Mutations in an antibody Fv modelled against YtxJ

The starting design was an antibody Fv set against the bacterial bacillithiol system redox-active protein YtxJ. All structures and binding changes described here were predicted by computation, and none was observed in an experiment.

Target: MPEWKRIVSKEELSALLTRSAEQPVLLFKHSTRCPISAEACREAEAYLSQTPNEQVTYGLIYVVEDREISNEAADKLRVKHESPQAILVKNGQAVWNTSHSRITADALEEVLSN

Starting design: VH: QVQLQESGPGLVKPSETLSLTCTVSGFSISRDFLHWVRQAPGKGLEWLGVINYGGQTYYNTPFTSRLTISVDTSKNQFSLKLSSVTAADTAVYYCARHGFIDGWHWGQGTLVTVSS VL: EIVLTQSPDFQSVTPKEKVTITCRASQSVGRLLHWYQQKPDQSPKLLIKHRRVLESGIPSRFSGSGSGTDFTLTINSLEAEDAATYYCQQDYSDKVTFGQGTKLEIK

Co-folded model of the target and the binder:
Amino acid sequence: MPEWKRIVSKEELSALLTRSAEQPVLLFKHSTRCPISAEACREAEAYLSQTPNEQVTYGLIYVVEDREISNEAADKLRVKHESPQAILVKNGQAVWNTSHSRITADALEEVLSN
Amino acid sequence: QVQLQESGPGLVKPSETLSLTCTVSGFSISRDFLHWVRQAPGKGLEWLGVINYGGQTYYNTPFTSRLTISVDTSKNQFSLKLSSVTAADTAVYYCARHGFIDGWHWGQGTLVTVSS
Amino acid sequence: EIVLTQSPDFQSVTPKEKVTITCRASQSVGRLLHWYQQKPDQSPKLLIKHRRVLESGIPSRFSGSGSGTDFTLTINSLEAEDAATYYCQQDYSDKVTFGQGTKLEIK
Repeated sequence: MPEWKRIVSKEELSALLTRSAEQPVLLFKHSTRCPISAEACREAEAYLSQTPNEQVTYGLIYVVEDREISNEAADKLRVKHESPQAILVKNGQAVWNTSHSRITADALEEVLSN
Repeated sequence: QVQLQESGPGLVKPSETLSLTCTVSGFSISRDFLHWVRQAPGKGLEWLGVINYGGQTYYNTPFTSRLTISVDTSKNQFSLKLSSVTAADTAVYYCARHGFIDGWHWGQGTLVTVSS
Repeated sequence: EIVLTQSPDFQSVTPKEKVTITCRASQSVGRLLHWYQQKPDQSPKLLIKHRRVLESGIPSRFSGSGSGTDFTLTINSLEAEDAATYYCQQDYSDKVTFGQGTKLEIK
């Protein structure tokens, strides 16, 4: 059963980006200071609670508490920081992202069904 | 083992302020959604409000003018204040938390009676 | 505000029977509907999250279905310990709401 795993170091982030060549990585950026991020968290939780794609690694970045990691992800993936934000990574590159109220369980299921 | 425990006076006089504290053990509340819910005798569950870990609050509409929810992360506690109480505010009061991954956990509840 | 209306309010049931409780939302809540069981003098206990996902430790005789506005809790073979009040809850909105409750009693 896949779980959201908090990324707590730049080394962990880099390792996940490298391994995204073998198994896609979905990064979820969450702000503990943003009301819209709370809604997105409930949607992400709902997605993972049912039949999530088990061939995807699910990484969680707390954008306030782990700002350096959030900034590193934006820099390396060349995706403008937003919060909340979901980023799908394959072969070390962002291939899809969405943010704010567009983060829904249905959106995640659609993009991760492949 | 996550435990939530409500505490505060069991008797409050009409027109006064009802004040309760929820003490949480077994985890830090710094990343949780912290709720108060009440249940009047013989009645259903009534959600009162939430404080998010960023300090953002949302209150049930009938309570917006009377309700304050606050958090003290250094004591791992959050609290409820309900002003200008009447007999209609007599209820069992529950604190509850909603964690991002692990769902809802509830306190045991504490009865507060509003009576002269 | 999202109003949740349960049906029935009360049901007297015989052990081993199938019991169905419904919850209708005044507007779509997507998948964000949950079911709780509450026994007398106890706090509510989460049974089913996200319309149909059984919480850890909940017997498989409990199931949930539905989406959007219409949801159902089913107990396939009622046991005496299932006598309780059942509530649906939505957290689609930051302002959470509960249904009015459904009380099940054993005949």

Binder residues carry the prefix H: (heavy chain) or L: (light chain), and target residues have none. Numbering is sequential along each chain and follows no antibody scheme.

The Fv sat across the target helix bearing Ala38, Arg42 and Glu45. From CDR-H3, H:Phe100 lay among Trp4, Phe28, Cys41, Ala44, Glu45 and Leu60, while H:His98 rested on Arg42 and hydrogen-bonded to Glu45. CDR-L3 also gathered around Arg42, with a salt bridge from L:Asp94. CDR-L2 covered Ser49 and Gln50, L:Arg31 paired with Asp106 and Glu109, and CDR-H2 met the stretch from His30 to Pro35. This was the first working design, the best so far against which a mutant was compared.

1. H:R31G removed a CDR-H1 side chain that lay against Tyr62, close to the like charge of Arg6. For this mutant, predicted association with the target was disfavored relative to the working design. It could not be placed reliably. Any relief from charge repulsion may have been outweighed by lost packing and a looser loop.

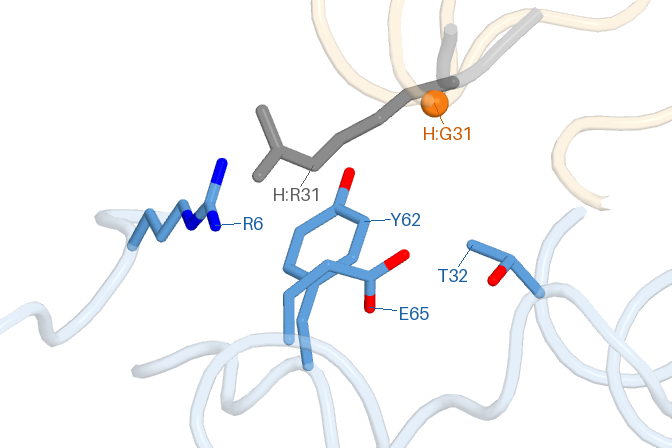
H:R31G near Arg6, Thr32, Tyr62 and Glu65, with the old side chain gray, the new residue orange and target residues blue. Throughout, dashed lines are the polar contacts of just the one model drawn; a bond that most other predictions lack is treated as absent in the text.

2. H:Y53R replaced a CDR-H2 tyrosine that hydrogen-bonded to His30 and packed against His30 and Thr32. The mutant was expected to bind less avidly than the working design. Its contacts were uncertain, but a flexible cation was plausibly a poor substitute for a flat ring on this surface.

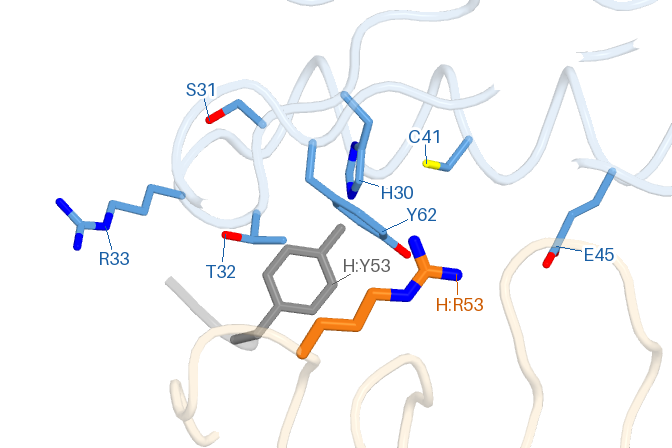
H:Y53R with nearby target residues, including His30, Thr32 and Arg33.

3. H:R31D reversed the charge of the CDR-H1 arginine beside Arg6 and Tyr62. Modelled binding trailed that of the working design. An acid would ordinarily suit a neighboring arginine, and with no dependable pose to inspect, the loss went unexplained.

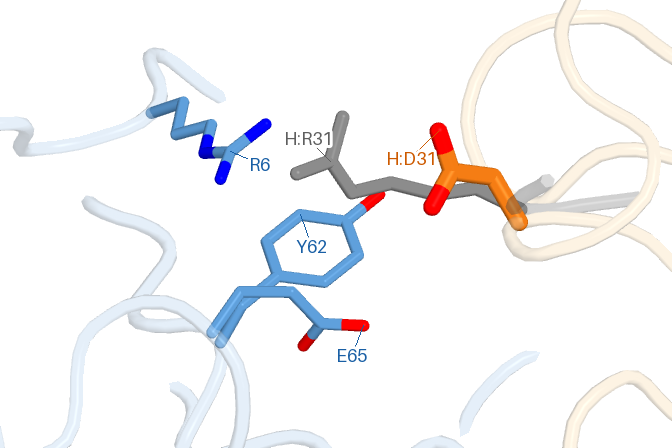
H:R31D beside Arg6, Tyr62 and Glu65.

4. H:His98 had a neighbor on Glu45 in the CDR-L2 histidine, which also touched Ala46 and hydrogen-bonded to Ser49, and L:H50L changed this light-chain residue to leucine. Computed affinity decreased from that of the working design. No trustworthy arrangement of the complex emerged. A leucine side chain cannot hydrogen-bond, which may have mattered on this largely polar stretch of helix.

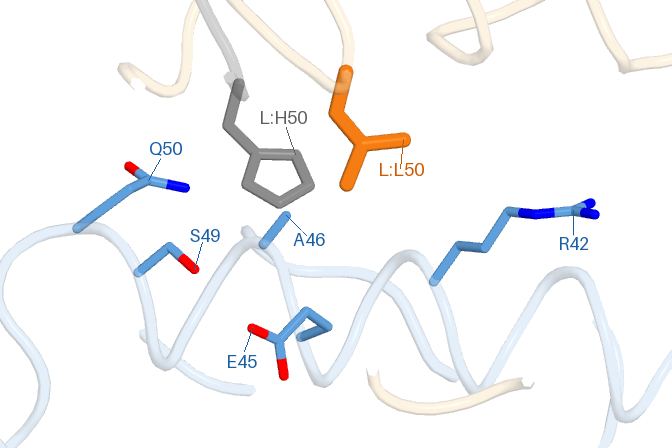
L:H50L facing Glu45, Ala46, Ser49 and Gln50.

5. L:H50D put an acid in place of the same histidine, against Glu45, Ala46 and Ser49. Association was predicted to be less favorable than for the working design. The binding geometry remained unsettled. Repulsion from Glu45 was possible, although the leucine result suggested a shared cause: neither replacement offered histidine's combination of ring packing and hydrogen bonding.

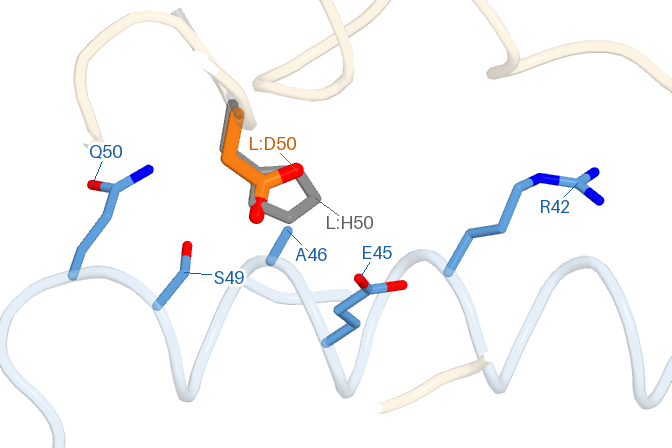
L:H50D laid onto the earlier design's pose, with Glu45, Ala46, Ser49 and Gln50.

6. H:G54L added a side chain to the CDR-H2 glycine whose backbone hydrogen-bonded to that of Thr32. The mutant was predicted to bind less tightly than the working design. Its position on the target was unclear. Leucine may have crowded the close approach of the backbones or strained the loop.

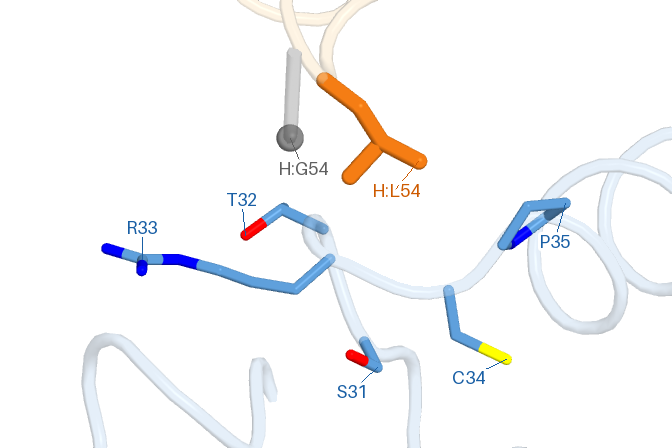
H:G54L alongside the target segment from Ser31 to Pro35.

7. H:G99Y placed a large ring in CDR-H3, where glycine had only grazed Glu45. Computed binding fell behind that of the working design. The model gave no firm placement, so it was only a guess that the added bulk disturbed the flanking H:His98 and H:Phe100.

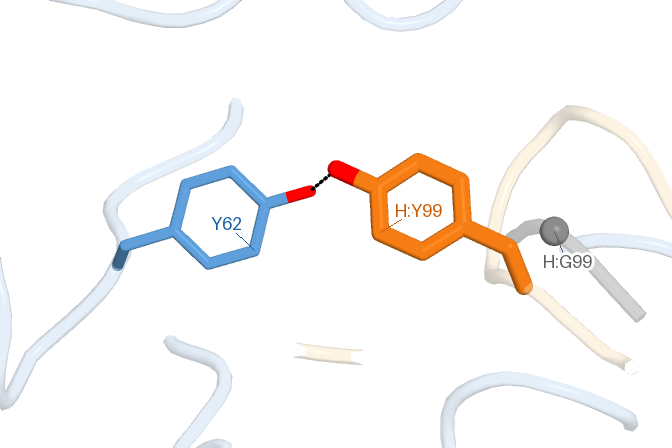
H:G99Y shown with Tyr62.

8. H:F33Y added a hydroxyl to the CDR-H1 ring resting on Ala38. Predicted affinity dropped relative to the working design. The new contacts could not be read with confidence. Perhaps the site had no room for a longer rigid side chain.

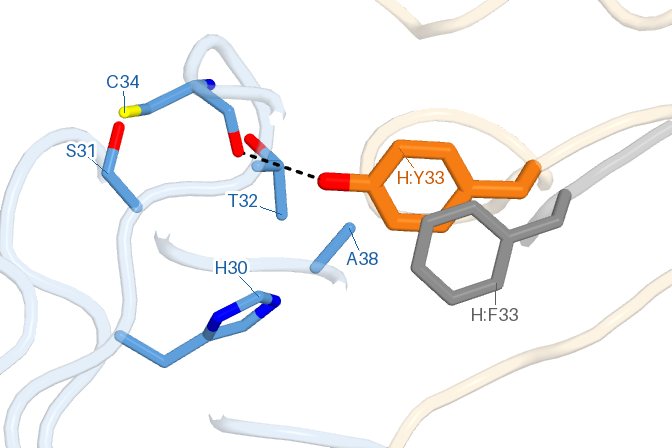
H:F33Y near His30, Thr32, Cys34 and Ala38.

9. H:Y58W enlarged a CDR-H2 aromatic residue that made only glancing contact with Pro35. Modelled association was disfavored compared with the working design, which was still the starting sequence. No reliable structure was available to explain the result.

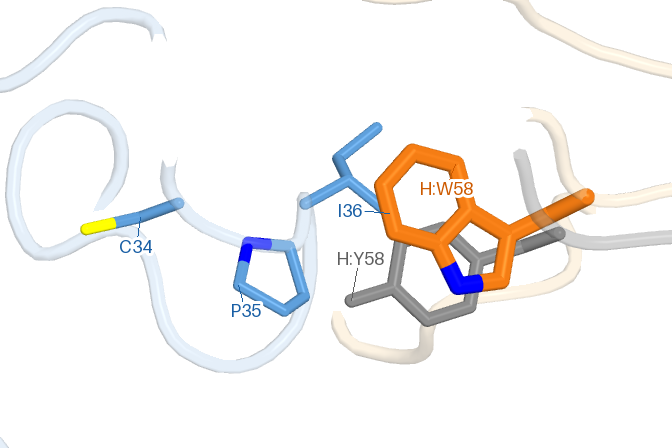
H:Y58W next to Cys34, Pro35 and Ile36.

10. L:Y92K replaced a CDR-L3 tyrosine whose contact was a backbone hydrogen bond to Arg42. The mutant was expected to bind far more avidly than the working design, and the mutation was carried forward. Lysine kept the backbone bond, packed against Glu39 and formed salt bridges with Glu39 and Glu43. Matching this acidic patch with a positive charge was the likely source of the gain. The heavy chain also adjusted: H:Tyr53 traded His30 for Glu65, H:Gly103 gained a backbone hydrogen bond to Glu45, and H:Gly54 lost its bond to Thr32.

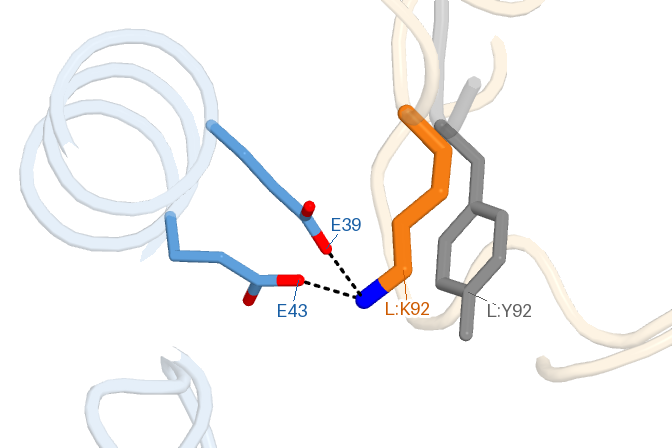
L:Y92K with Glu39 and Glu43.

11. H:R31D, now on top of L:Y92K, again replaced the arginine that lay on Tyr62 near Arg6. Predicted binding trailed that of the working design. Aspartate formed a salt bridge with Arg6 and stayed against Tyr62, but H:Tyr53 lost its hydrogen bond and packing with Glu65. Since glycine had also lost ground here, arginine's long side chain may have been worth more than relieving its repulsion from Arg6.

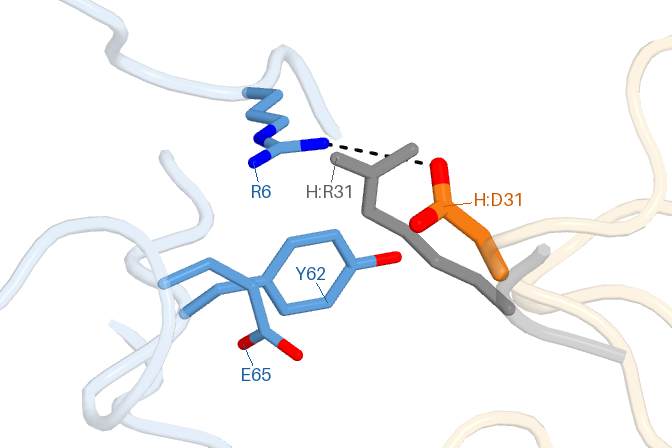
H:R31D in the L:Y92K background, with Arg6, Tyr62 and Glu65.

12. L:D91Q substituted a longer, neutral amide for the CDR-L3 aspartate that lay against Arg42 and made a backbone hydrogen bond to it. Computed affinity decreased sharply from that of the working design. Glutamine kept those contacts, but H:His98 no longer packed against Arg42, and H:Tyr53 let go of Glu65. Extra length and lost negative charge may together have unsettled the groups surrounding Arg42.

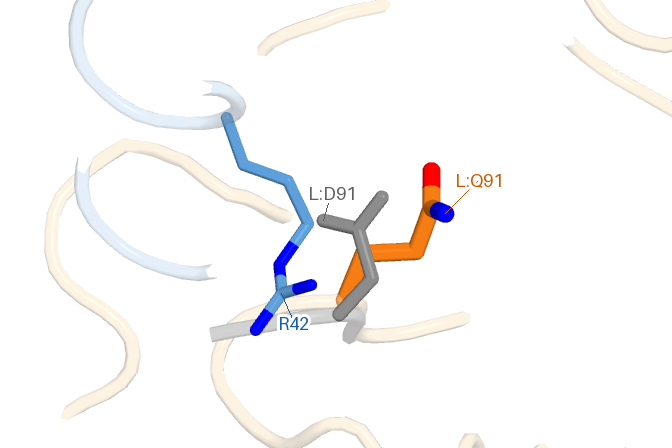
L:D91Q beside Arg42.

13. L:D91E lengthened the same aspartate at Arg42 while keeping its charge. For this mutant, predicted association was less favorable than for the working design. The local Arg42 contacts persisted, but L:Lys92 lost its packing against Glu39, and H:Tyr53 left Glu65 for a hydrogen bond to His30. The penalty was milder than with glutamine, suggesting that charge helped but that length mattered too.

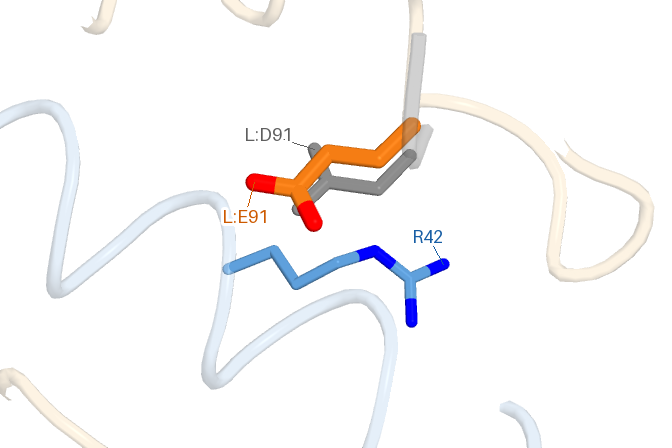
L:D91E beside Arg42.

14. H:F33Q exchanged the CDR-H1 ring on Ala38 for a flexible polar side chain. The mutant was predicted to bind more avidly than the working design, and the mutation was kept alongside L:Y92K. Glutamine gave up Ala38 and hydrogen-bonded to Arg42. H:Phe100 gained packing against Glu45, while H:Tyr53 lost Glu65 and H:Gly103 lost its bond to Glu45. A slim, flexible amide could probably reach Arg42 in a way that the rigid rings of phenylalanine and tyrosine could not.

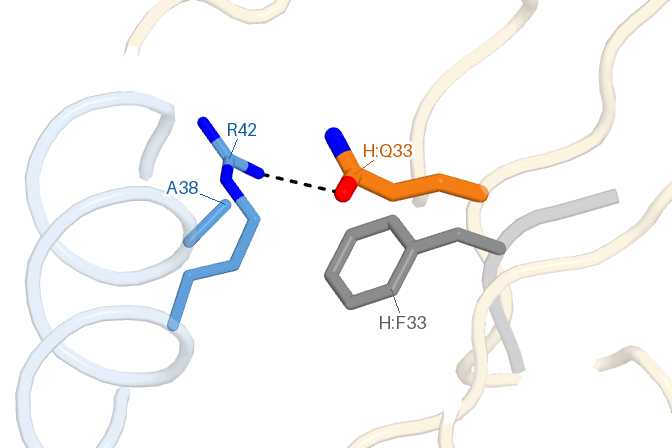
H:F33Q with Ala38 and Arg42.

15. L:D91G removed the aspartate side chain that rested on Arg42. Modelled binding fell short of that of the working design. The backbone hydrogen bond survived, but the packing against Arg42 disappeared, and H:Ile101 lost contact with Trp4. Together with the glutamine and glutamate mutants, this suggested that the backbone bond was not sufficient and that a short acidic side chain fitted best.

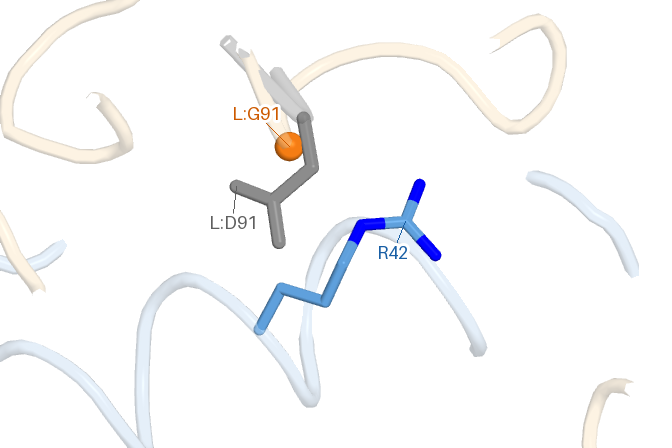
L:D91G beside Arg42.

The best design overall carried H:F33Q + L:Y92K. It was predicted to bind far better than the starting design, and its interface was modelled with moderate confidence.

Final design: VH: QVQLQESGPGLVKPSETLSLTCTVSGFSISRDQLHWVRQAPGKGLEWLGVINYGGQTYYNTPFTSRLTISVDTSKNQFSLKLSSVTAADTAVYYCARHGFIDGWHWGQGTLVTVSS VL: EIVLTQSPDFQSVTPKEKVTITCRASQSVGRLLHWYQQKPDQSPKLLIKHRRVLESGIPSRFSGSGSGTDFTLTINSLEAEDAATYYCQQDKSDKVTFGQGTKLEIK

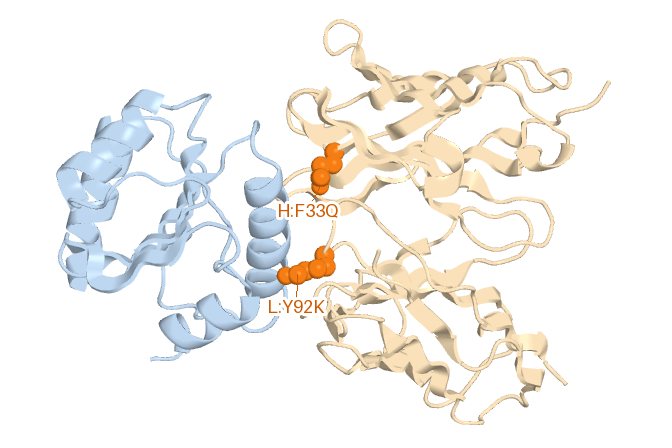
The final complex, with the target pale blue, the binder pale orange and the side chains of H:F33Q + L:Y92K as orange spheres.

The predictions favored a binder that surrounded Arg42 and complemented the acids beside it. That meant a long cation at L:92 for Glu39 and Glu43, a flexible hydrogen-bonding amide at H:33, and a short acid at L:91. The final model also featured L:Asp94 and H:His98 at Arg42, H:Phe100 against Phe28, Cys41 and Leu60, and L:Arg31 at Asp106 and Glu109, although no mutant tested these positions.

Around that center, the predictions favored keeping histidine at L:50, tyrosine at H:53 and arginine at H:31, even with Arg6 nearby. They disfavored bulky replacements for the glycines at H:54 and H:99, larger aromatic side chains at H:33 and H:58, and either lengthening or removing the side chain at L:91.